Student: The target is a dinitrogenase iron-molybdenum cofactor biosynthesis domain-containing protein from Desulfurella.

Target sequence: MKVMMPLIGDVLSEHFGRAQRFVIYEIENGVVKDKKFYDSIEHQEGAFPAWAKSQNVDLVILCGVGPRAIEFFNSYGIDVISGVAPQEHSKTMQDYLDGTLIYTNKSVCEH

Starting nanobody, numbered sequentially along the chain: QVQLQESGGGLVQAGGSLRLSCAASGGTSSILAMAWFRQAPGKAREFAAGIRFSNGRTDYEDSVKGRFTISRDNAKNTMYLQMNSLKPEDTAVYYCAAVRFFRYGRLNWEESIDYWGKGTQVTVSS

Predicted complex (target, then binder):
Amino acid sequence: MKVMMPLIGDVLSEHFGRAQRFVIYEIENGVVKDKKFYDSIEHQEGAFPAWAKSQNVDLVILCGVGPRAIEFFNSYGIDVISGVAPQEHSKTMQDYLDGTLIYTNKSVCEH
Amino acid sequence: QVQLQESGGGLVQAGGSLRLSCAASGGTSSILAMAWFRQAPGKAREFAAGIRFSNGRTDYEDSVKGRFTISRDNAKNTMYLQMNSLKPEDTAVYYCAAVRFFRYGRLNWEESIDYWGKGTQVTVSS
Repeated sequence: MKVMMPLIGDVLSEHFGRAQRFVIYEIENGVVKDKKFYDSIEHQEGAFPAWAKSQNVDLVILCGVGPRAIEFFNSYGIDVISGVAPQEHSKTMQDYLDGTLIYTNKSVCEH
Repeated sequence: QVQLQESGGGLVQAGGSLRLSCAASGGTSSILAMAWFRQAPGKAREFAAGIRFSNGRTDYEDSVKGRFTISRDNAKNTMYLQMNSLKPEDTAVYYCAAVRFFRYGRLNWEESIDYWGKGTQVTVSS
């Protein structure tokens, strides 16, 4: 399973369109196998779901996202978790794997 | 497509023990957690025990705590339920269940199940 998160520094970006880079985690049997970082040099809003599909991403974990972006992800067979607090990506990944990830709202970041 | 196959059910006297097994196959690398549910005659299917793959943490329904132990063999993709001190009220069909996706990022056993086994009957006679 491949999980992607958009970042500013090491923290989840408040909106995927503002991300400086992305991390893709590779998960097997609930354990992190690998992680890789990708620069967001030419990323544009609307192109992000297609790029995620090209990387064989299964799941995206986001702070803020609109319903149209969710529809694009879902049309590519990519599941979306949104409304996650802007915290360090490694903690977010571990909280998800442990089943303890904090959720507040699908379209709004937690502060 | 994940397939779950239960075994180890049967008839046992009250106070006895049984060990249930669940073998998972087909796309199992995506599984994050597994559980046992049970359905007594005329009742809804209810959570009994669960295990999270990332850290091995277990959850138990209050009525089975201290009597049931869930465990996992990673090498065989097999989950077990050791049932000790069995009571007639433990009589049920026991279902293996698997989670591949924590809906809303949190594990809620009743709402998170993606795959179900066919069930195995456990009957505890007095």

All structures and binding effects here come from computation, not measurement.

What do F101L and F102Y do together in CDR3?

Tutor: The predicted effect is positive. Binder Leu101 settles against target Leu59 and Asp79, which phenylalanine only grazed. Binder Tyr102 keeps the old contacts with target Tyr96, Leu97 and Gly99, adding a hydrogen bond to Leu97's backbone. Binder Arg100 also gains a salt bridge to target Asp79. Either mutation could be responsible, and both enter the baseline, the best design so far.

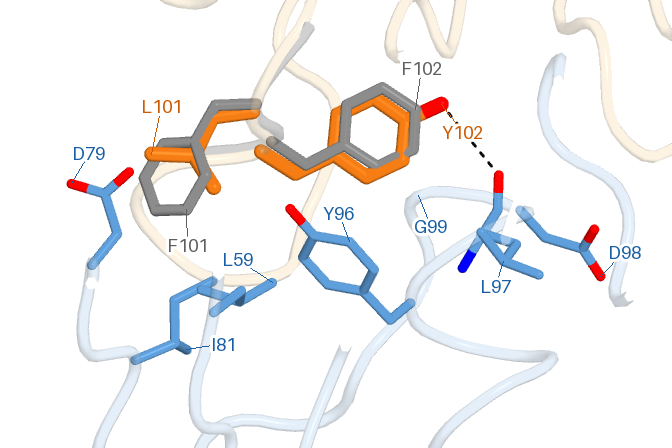
F101L and F102Y near target Leu59, Asp79, Tyr96 and Leu97, with old side chains gray, new ones orange and target residues blue. In every panel, a dashed line is a polar contact in that particular model; the text counts only contacts that most of the models share.

Student: What about R52Y in CDR2 with G105S in CDR3?

Tutor: The calculation favors the pair, so both carry forward. Binder position 52 loses its hydrogen bond to target Asp98's backbone. Binder position 105 trades a backbone bond with target Leu101 for contact with target Tyr103 and a bond to its backbone. Binder Tyr102 and Arg103 gain backbone bonds to target Tyr103 and Asn105, respectively, perhaps offsetting contacts lost with target Leu59 and Gly99.

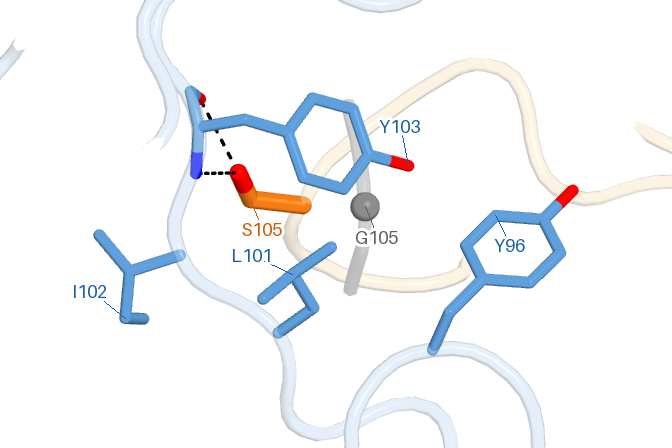
G105S beside target Leu101, Ile102 and Tyr103.

Student: And Y102A?

Tutor: Its predicted effect is strongly negative. Alanine keeps the backbone bond to target Tyr96 but loses the one to Tyr103, along with the ring's packing against Tyr96, Leu97 and Gly99. A methyl group is probably too small to cover this patch.

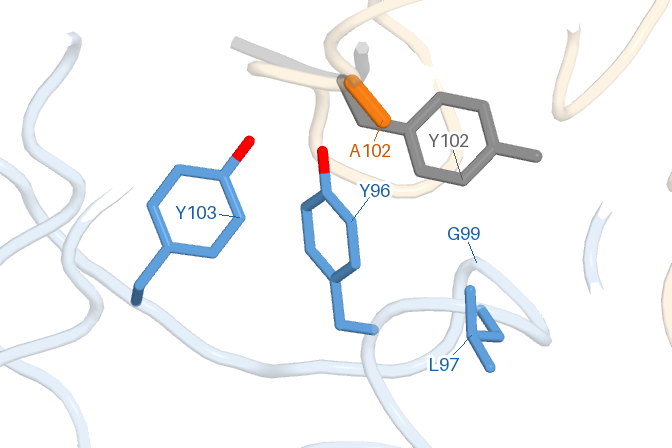
Y102A near target Tyr96, Leu97 and Gly99.

Student: How does Y102L fare with S105G?

Tutor: It is heavily disfavored by the calculation. Binder Leu102 keeps both backbone bonds but rests only against target Tyr96, while binder Gly105 gives up serine's hold on target Tyr103. Either loss could matter.

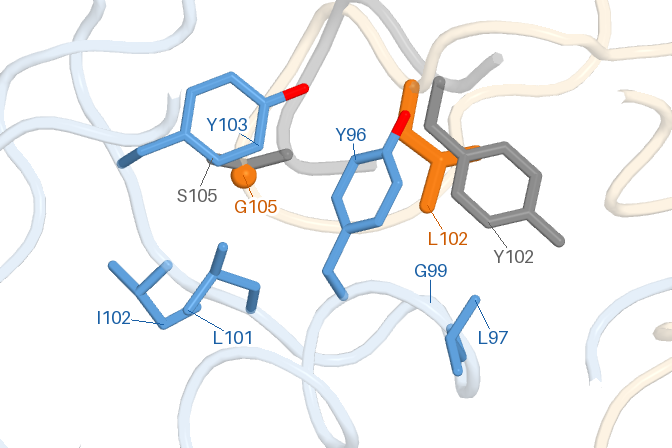
Y102L and S105G near target Tyr96, Leu97 and Tyr103.

Student: Suppose we combine Y52K and S105W.

Tutor: The predicted effect is very negative, with no reliable placement of the nanobody. Tryptophan may be too bulky where binder Ser105 meets target Tyr103, but the lysine's role cannot be separated.

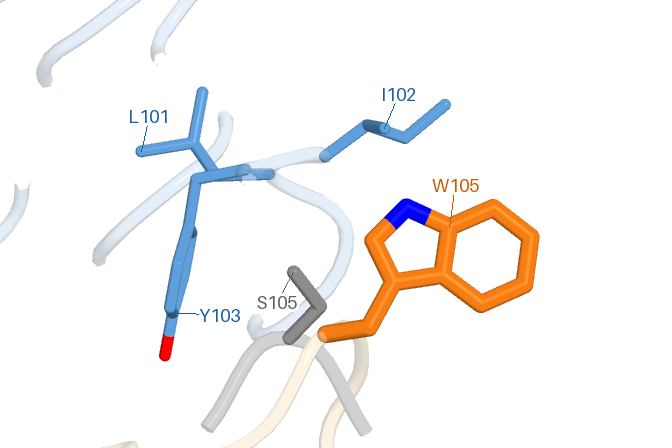
S105W beside target Leu101, Ile102 and Tyr103.

Student: What happens with L32K in CDR1 plus L101K?

Tutor: The calculation strongly disfavors them and leaves the binding arrangement uncertain. In the baseline, binder Leu32 lies against target Met1 and Tyr96, where burying a charge could be costly. Binder Lys101 might seem suited to target Asp79, but this candidate offers no support for that.

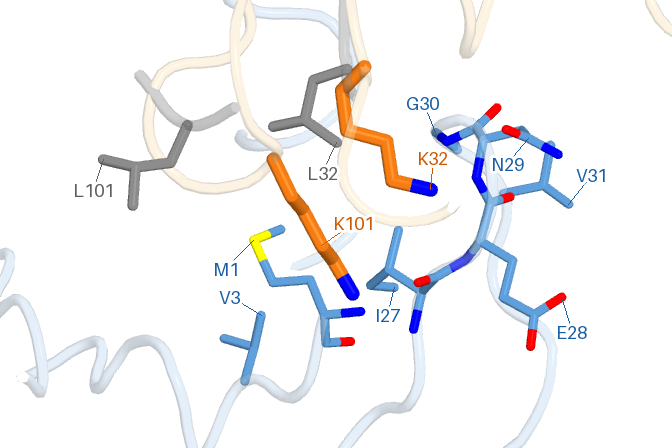
L32K and L101K, overlaid on the baseline pose, near target Met1, Ile27 and Asn29.

Student: How about I31G in CDR1 with S54L in CDR2?

Tutor: The predicted effect is negative. Binder position 31 has little contact either way. Binder Leu54 touches target Gly30, Val31, Leu97 and Asp98, but cannot make serine's hydrogen bonds to Asp98 and the Leu97 backbone. Binder Tyr102 also loses contacts. The hydroxyl may be worth more than added bulk, though glycine could also loosen CDR1.

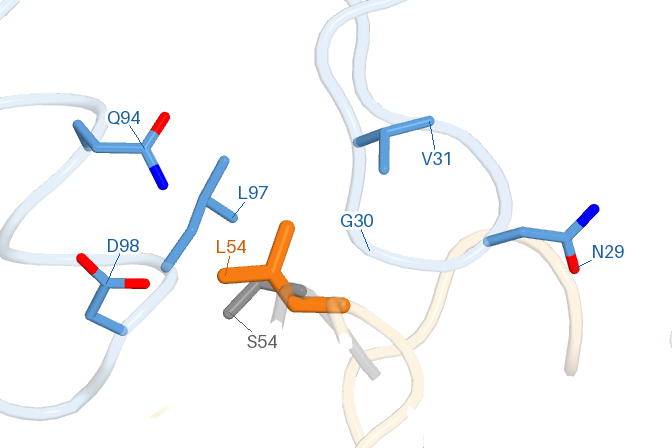
S54L among target Gly30, Val31, Leu97 and Asp98.

Student: And L32Y with Y104V?

Tutor: This candidate is sharply disfavored, and the calculation finds no dependable pose. Tyrosine may crowd the space binder Leu32 fills by target Met1 and Tyr96. Binder Tyr104 bonds to target Tyr103 through its backbone, which a branched valine might shift.

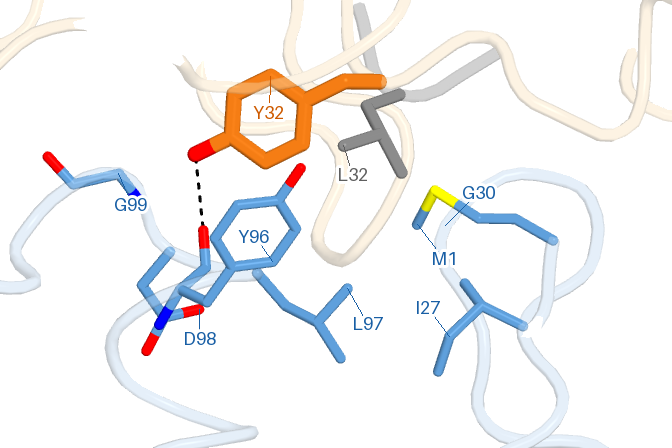
L32Y near target Met1, Ile27 and Tyr96.

Student: What does S29E do alongside S105G?

Tutor: It has a large negative predicted effect, and how the chains meet is unresolved. Binder Ser29 sits against target Glu28 and pairs backbones with target Asn29, so glutamate could bring like charges together. Glycine again removes the side chain that meets target Tyr103.

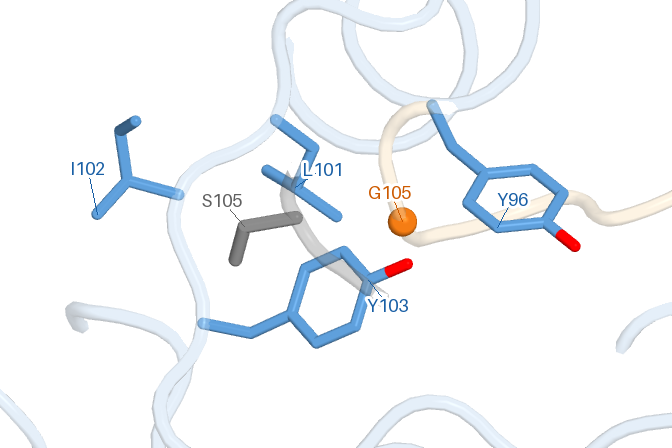
S105G, overlaid on the baseline pose, near target Leu101 and Tyr103.

Student: What about Y102L with Y104G?

Tutor: The calculation disfavors this by a wide margin. Both positions keep their backbone bonds, but binder Leu102 loses contact with target Gly99. Binder Arg103 and Ser105 lose their bonds to target Asn105 and Tyr103, respectively, suggesting a less well seated CDR3.

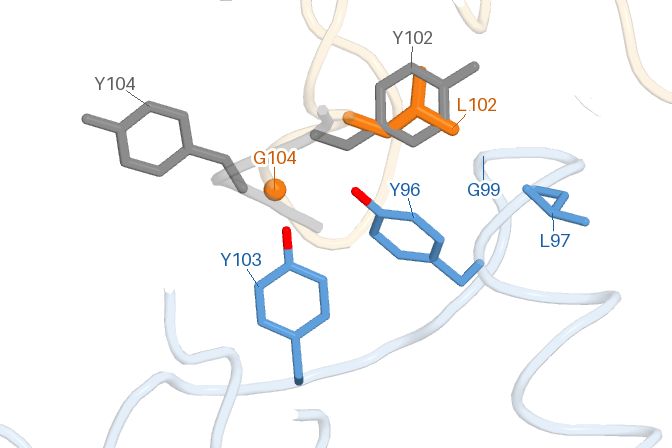
Y102L and Y104G near target Tyr96, Gly99 and Tyr103.

Student: And Y102F alone?

Tutor: The predicted effect is about neutral, so the baseline keeps tyrosine. Phenylalanine preserves the backbone bonds and the packing against target Tyr96, Leu97 and Gly99. Set beside alanine, this suggests that the ring matters and the hydroxyl is dispensable.

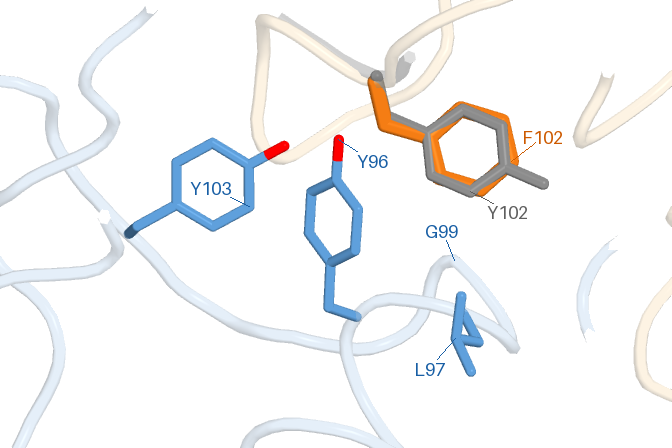
Y102F beside target Tyr96, Leu97 and Gly99.

Student: What does S105E do?

Tutor: It is disfavored by the calculation. Glutamate merely brushes target Leu101 and Tyr103, losing serine's packing and hydrogen bond with Tyr103. Serine's short hydroxyl side chain can donate to a backbone carbonyl, whereas a carboxylate cannot, which may explain the difference.

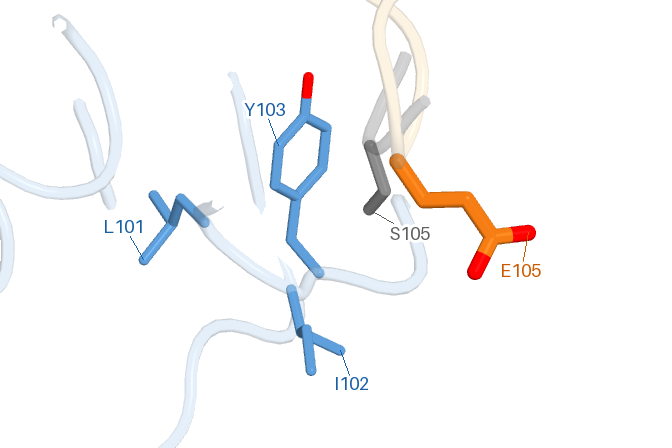
S105E near target Leu101 and Tyr103.

Student: How do F53N in CDR2 and Y104I fare?

Tutor: Their predicted effect is markedly negative. Binder Asn53 loses phenylalanine's close contact with target Asn29, while binder Ile104 keeps the backbone bond to target Tyr103. Lost nonpolar packing is a plausible cause, though isoleucine may contribute.

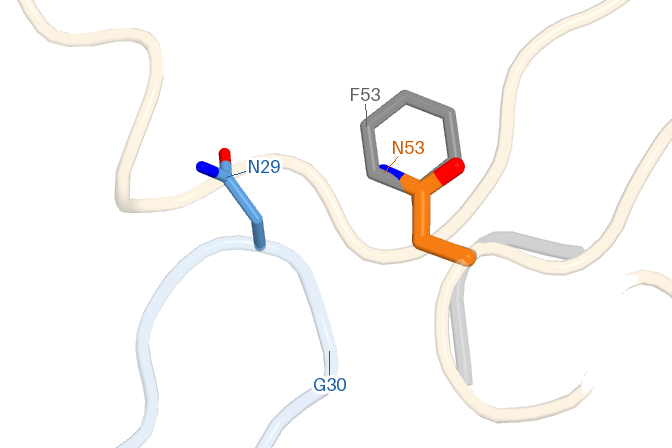
F53N near target Asn29 and Gly30.

Student: And L32K with S54T?

Tutor: The calculation strongly disfavors the pair and yields no trustworthy complex. Threonine retains a hydroxyl for target Leu97 and Asp98, so suspicion falls on lysine displacing the nonpolar binder Leu32, but neither mutation is tested alone.

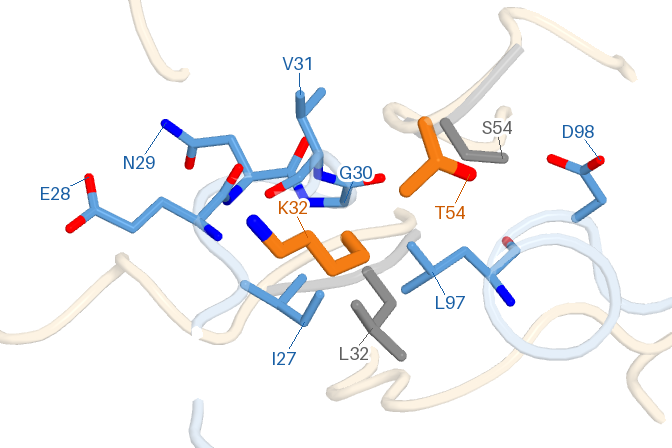
L32K and S54T, overlaid on the baseline pose, near target Ile27, Leu97 and Asp98.

Student: What about F53L with Y104N?

Tutor: The predicted effect is positive, and both join the baseline. Binder Leu53 still leans on target Asn29, and binder Asn104 keeps the backbone bond to target Tyr103, so neither contact seems to need a ring. Binder Leu101 gains contact with target Met1, but it does so in some disfavored candidates too, leaving the gain unexplained.

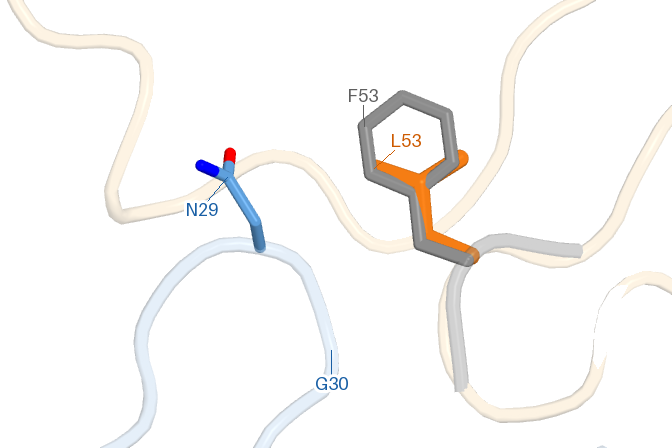
F53L beside target Asn29 and Gly30.

Student: And I31T?

Tutor: It is favored by the calculation and carries forward. Both side chains only skim target Asn29 and Gly30, so contacts do not explain it. A polar residue may suit this peripheral position better.

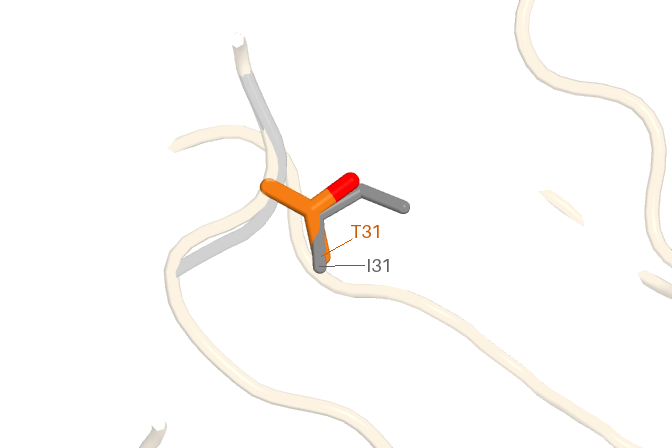
I31T, with no target residue close enough to be drawn.

Student: What do Y52R and L53I do?

Tutor: The predicted effect is strongly negative, so the baseline stands. Binder Arg52 remains only loosely near target Asp98 and Gly99, and binder Ile53 still meets target Asn29. Binder Arg57 loses its hydrogen bond to the target's Asp98 backbone, hinting at a shift in CDR2, but the contacts hardly account for so large a drop.

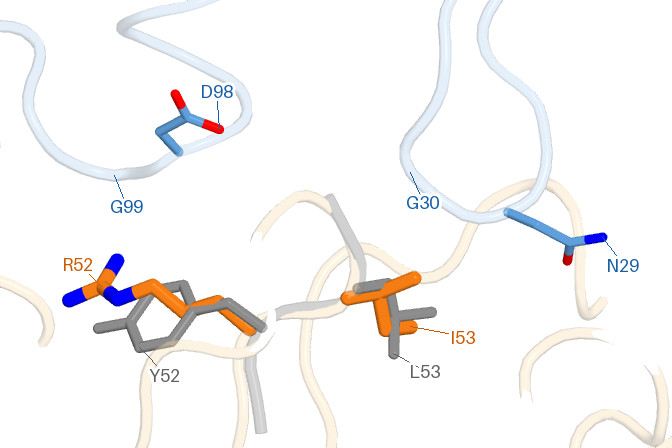
Y52R and L53I near target Asn29, Gly30, Asp98 and Gly99.

Student: Which design comes out best overall?

Tutor: The one carrying I31T, R52Y, F53L, F101L, F102Y, Y104N and G105S. The calculation favors it greatly over the start and models its interface with confidence.

Its sequence is: QVQLQESGGGLVQAGGSLRLSCAASGGTSSTLAMAWFRQAPGKAREFAAGIYLSNGRTDYEDSVKGRFTISRDNAKNTMYLQMNSLKPEDTAVYYCAAVRLYRNSRLNWEESIDYWGKGTQVTVSS

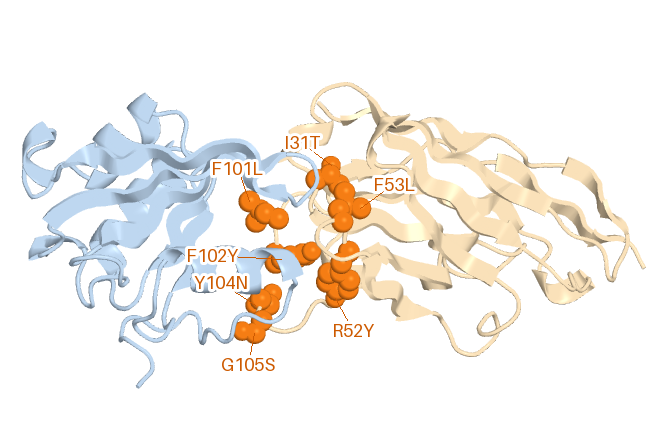
The final complex, with the target pale blue, the binder pale orange and side chains that differ from the start as orange spheres.

Student: So what does this target want from a binder?

Tutor: The predictions favor an aromatic ring at binder position 102, covering target Tyr96, Leu97 and Gly99, and a small hydroxyl side chain at 105, by target Tyr103. Single mutations support both. Binder Arg103 and Asn104 add backbone bonds along that stretch, while binder Arg100 and Arg103 form salt bridges with target Asp79.

On less direct evidence, they favor leucines at binder positions 32, 53 and 101, against target Met1, Tyr96, Asn29 and Asp79. They also favor binder Ser54 bonding to target Leu97 and Asp98, binder Ser29 beside target Glu28, and binder Tyr52 and Thr31 at the edge.

Avoid alanine at binder position 102 and glutamate at 105. Leucine at 102 or 54, lysine or tyrosine at 32, and glutamate at 29 also look unfavorable, though each appears only in paired mutations.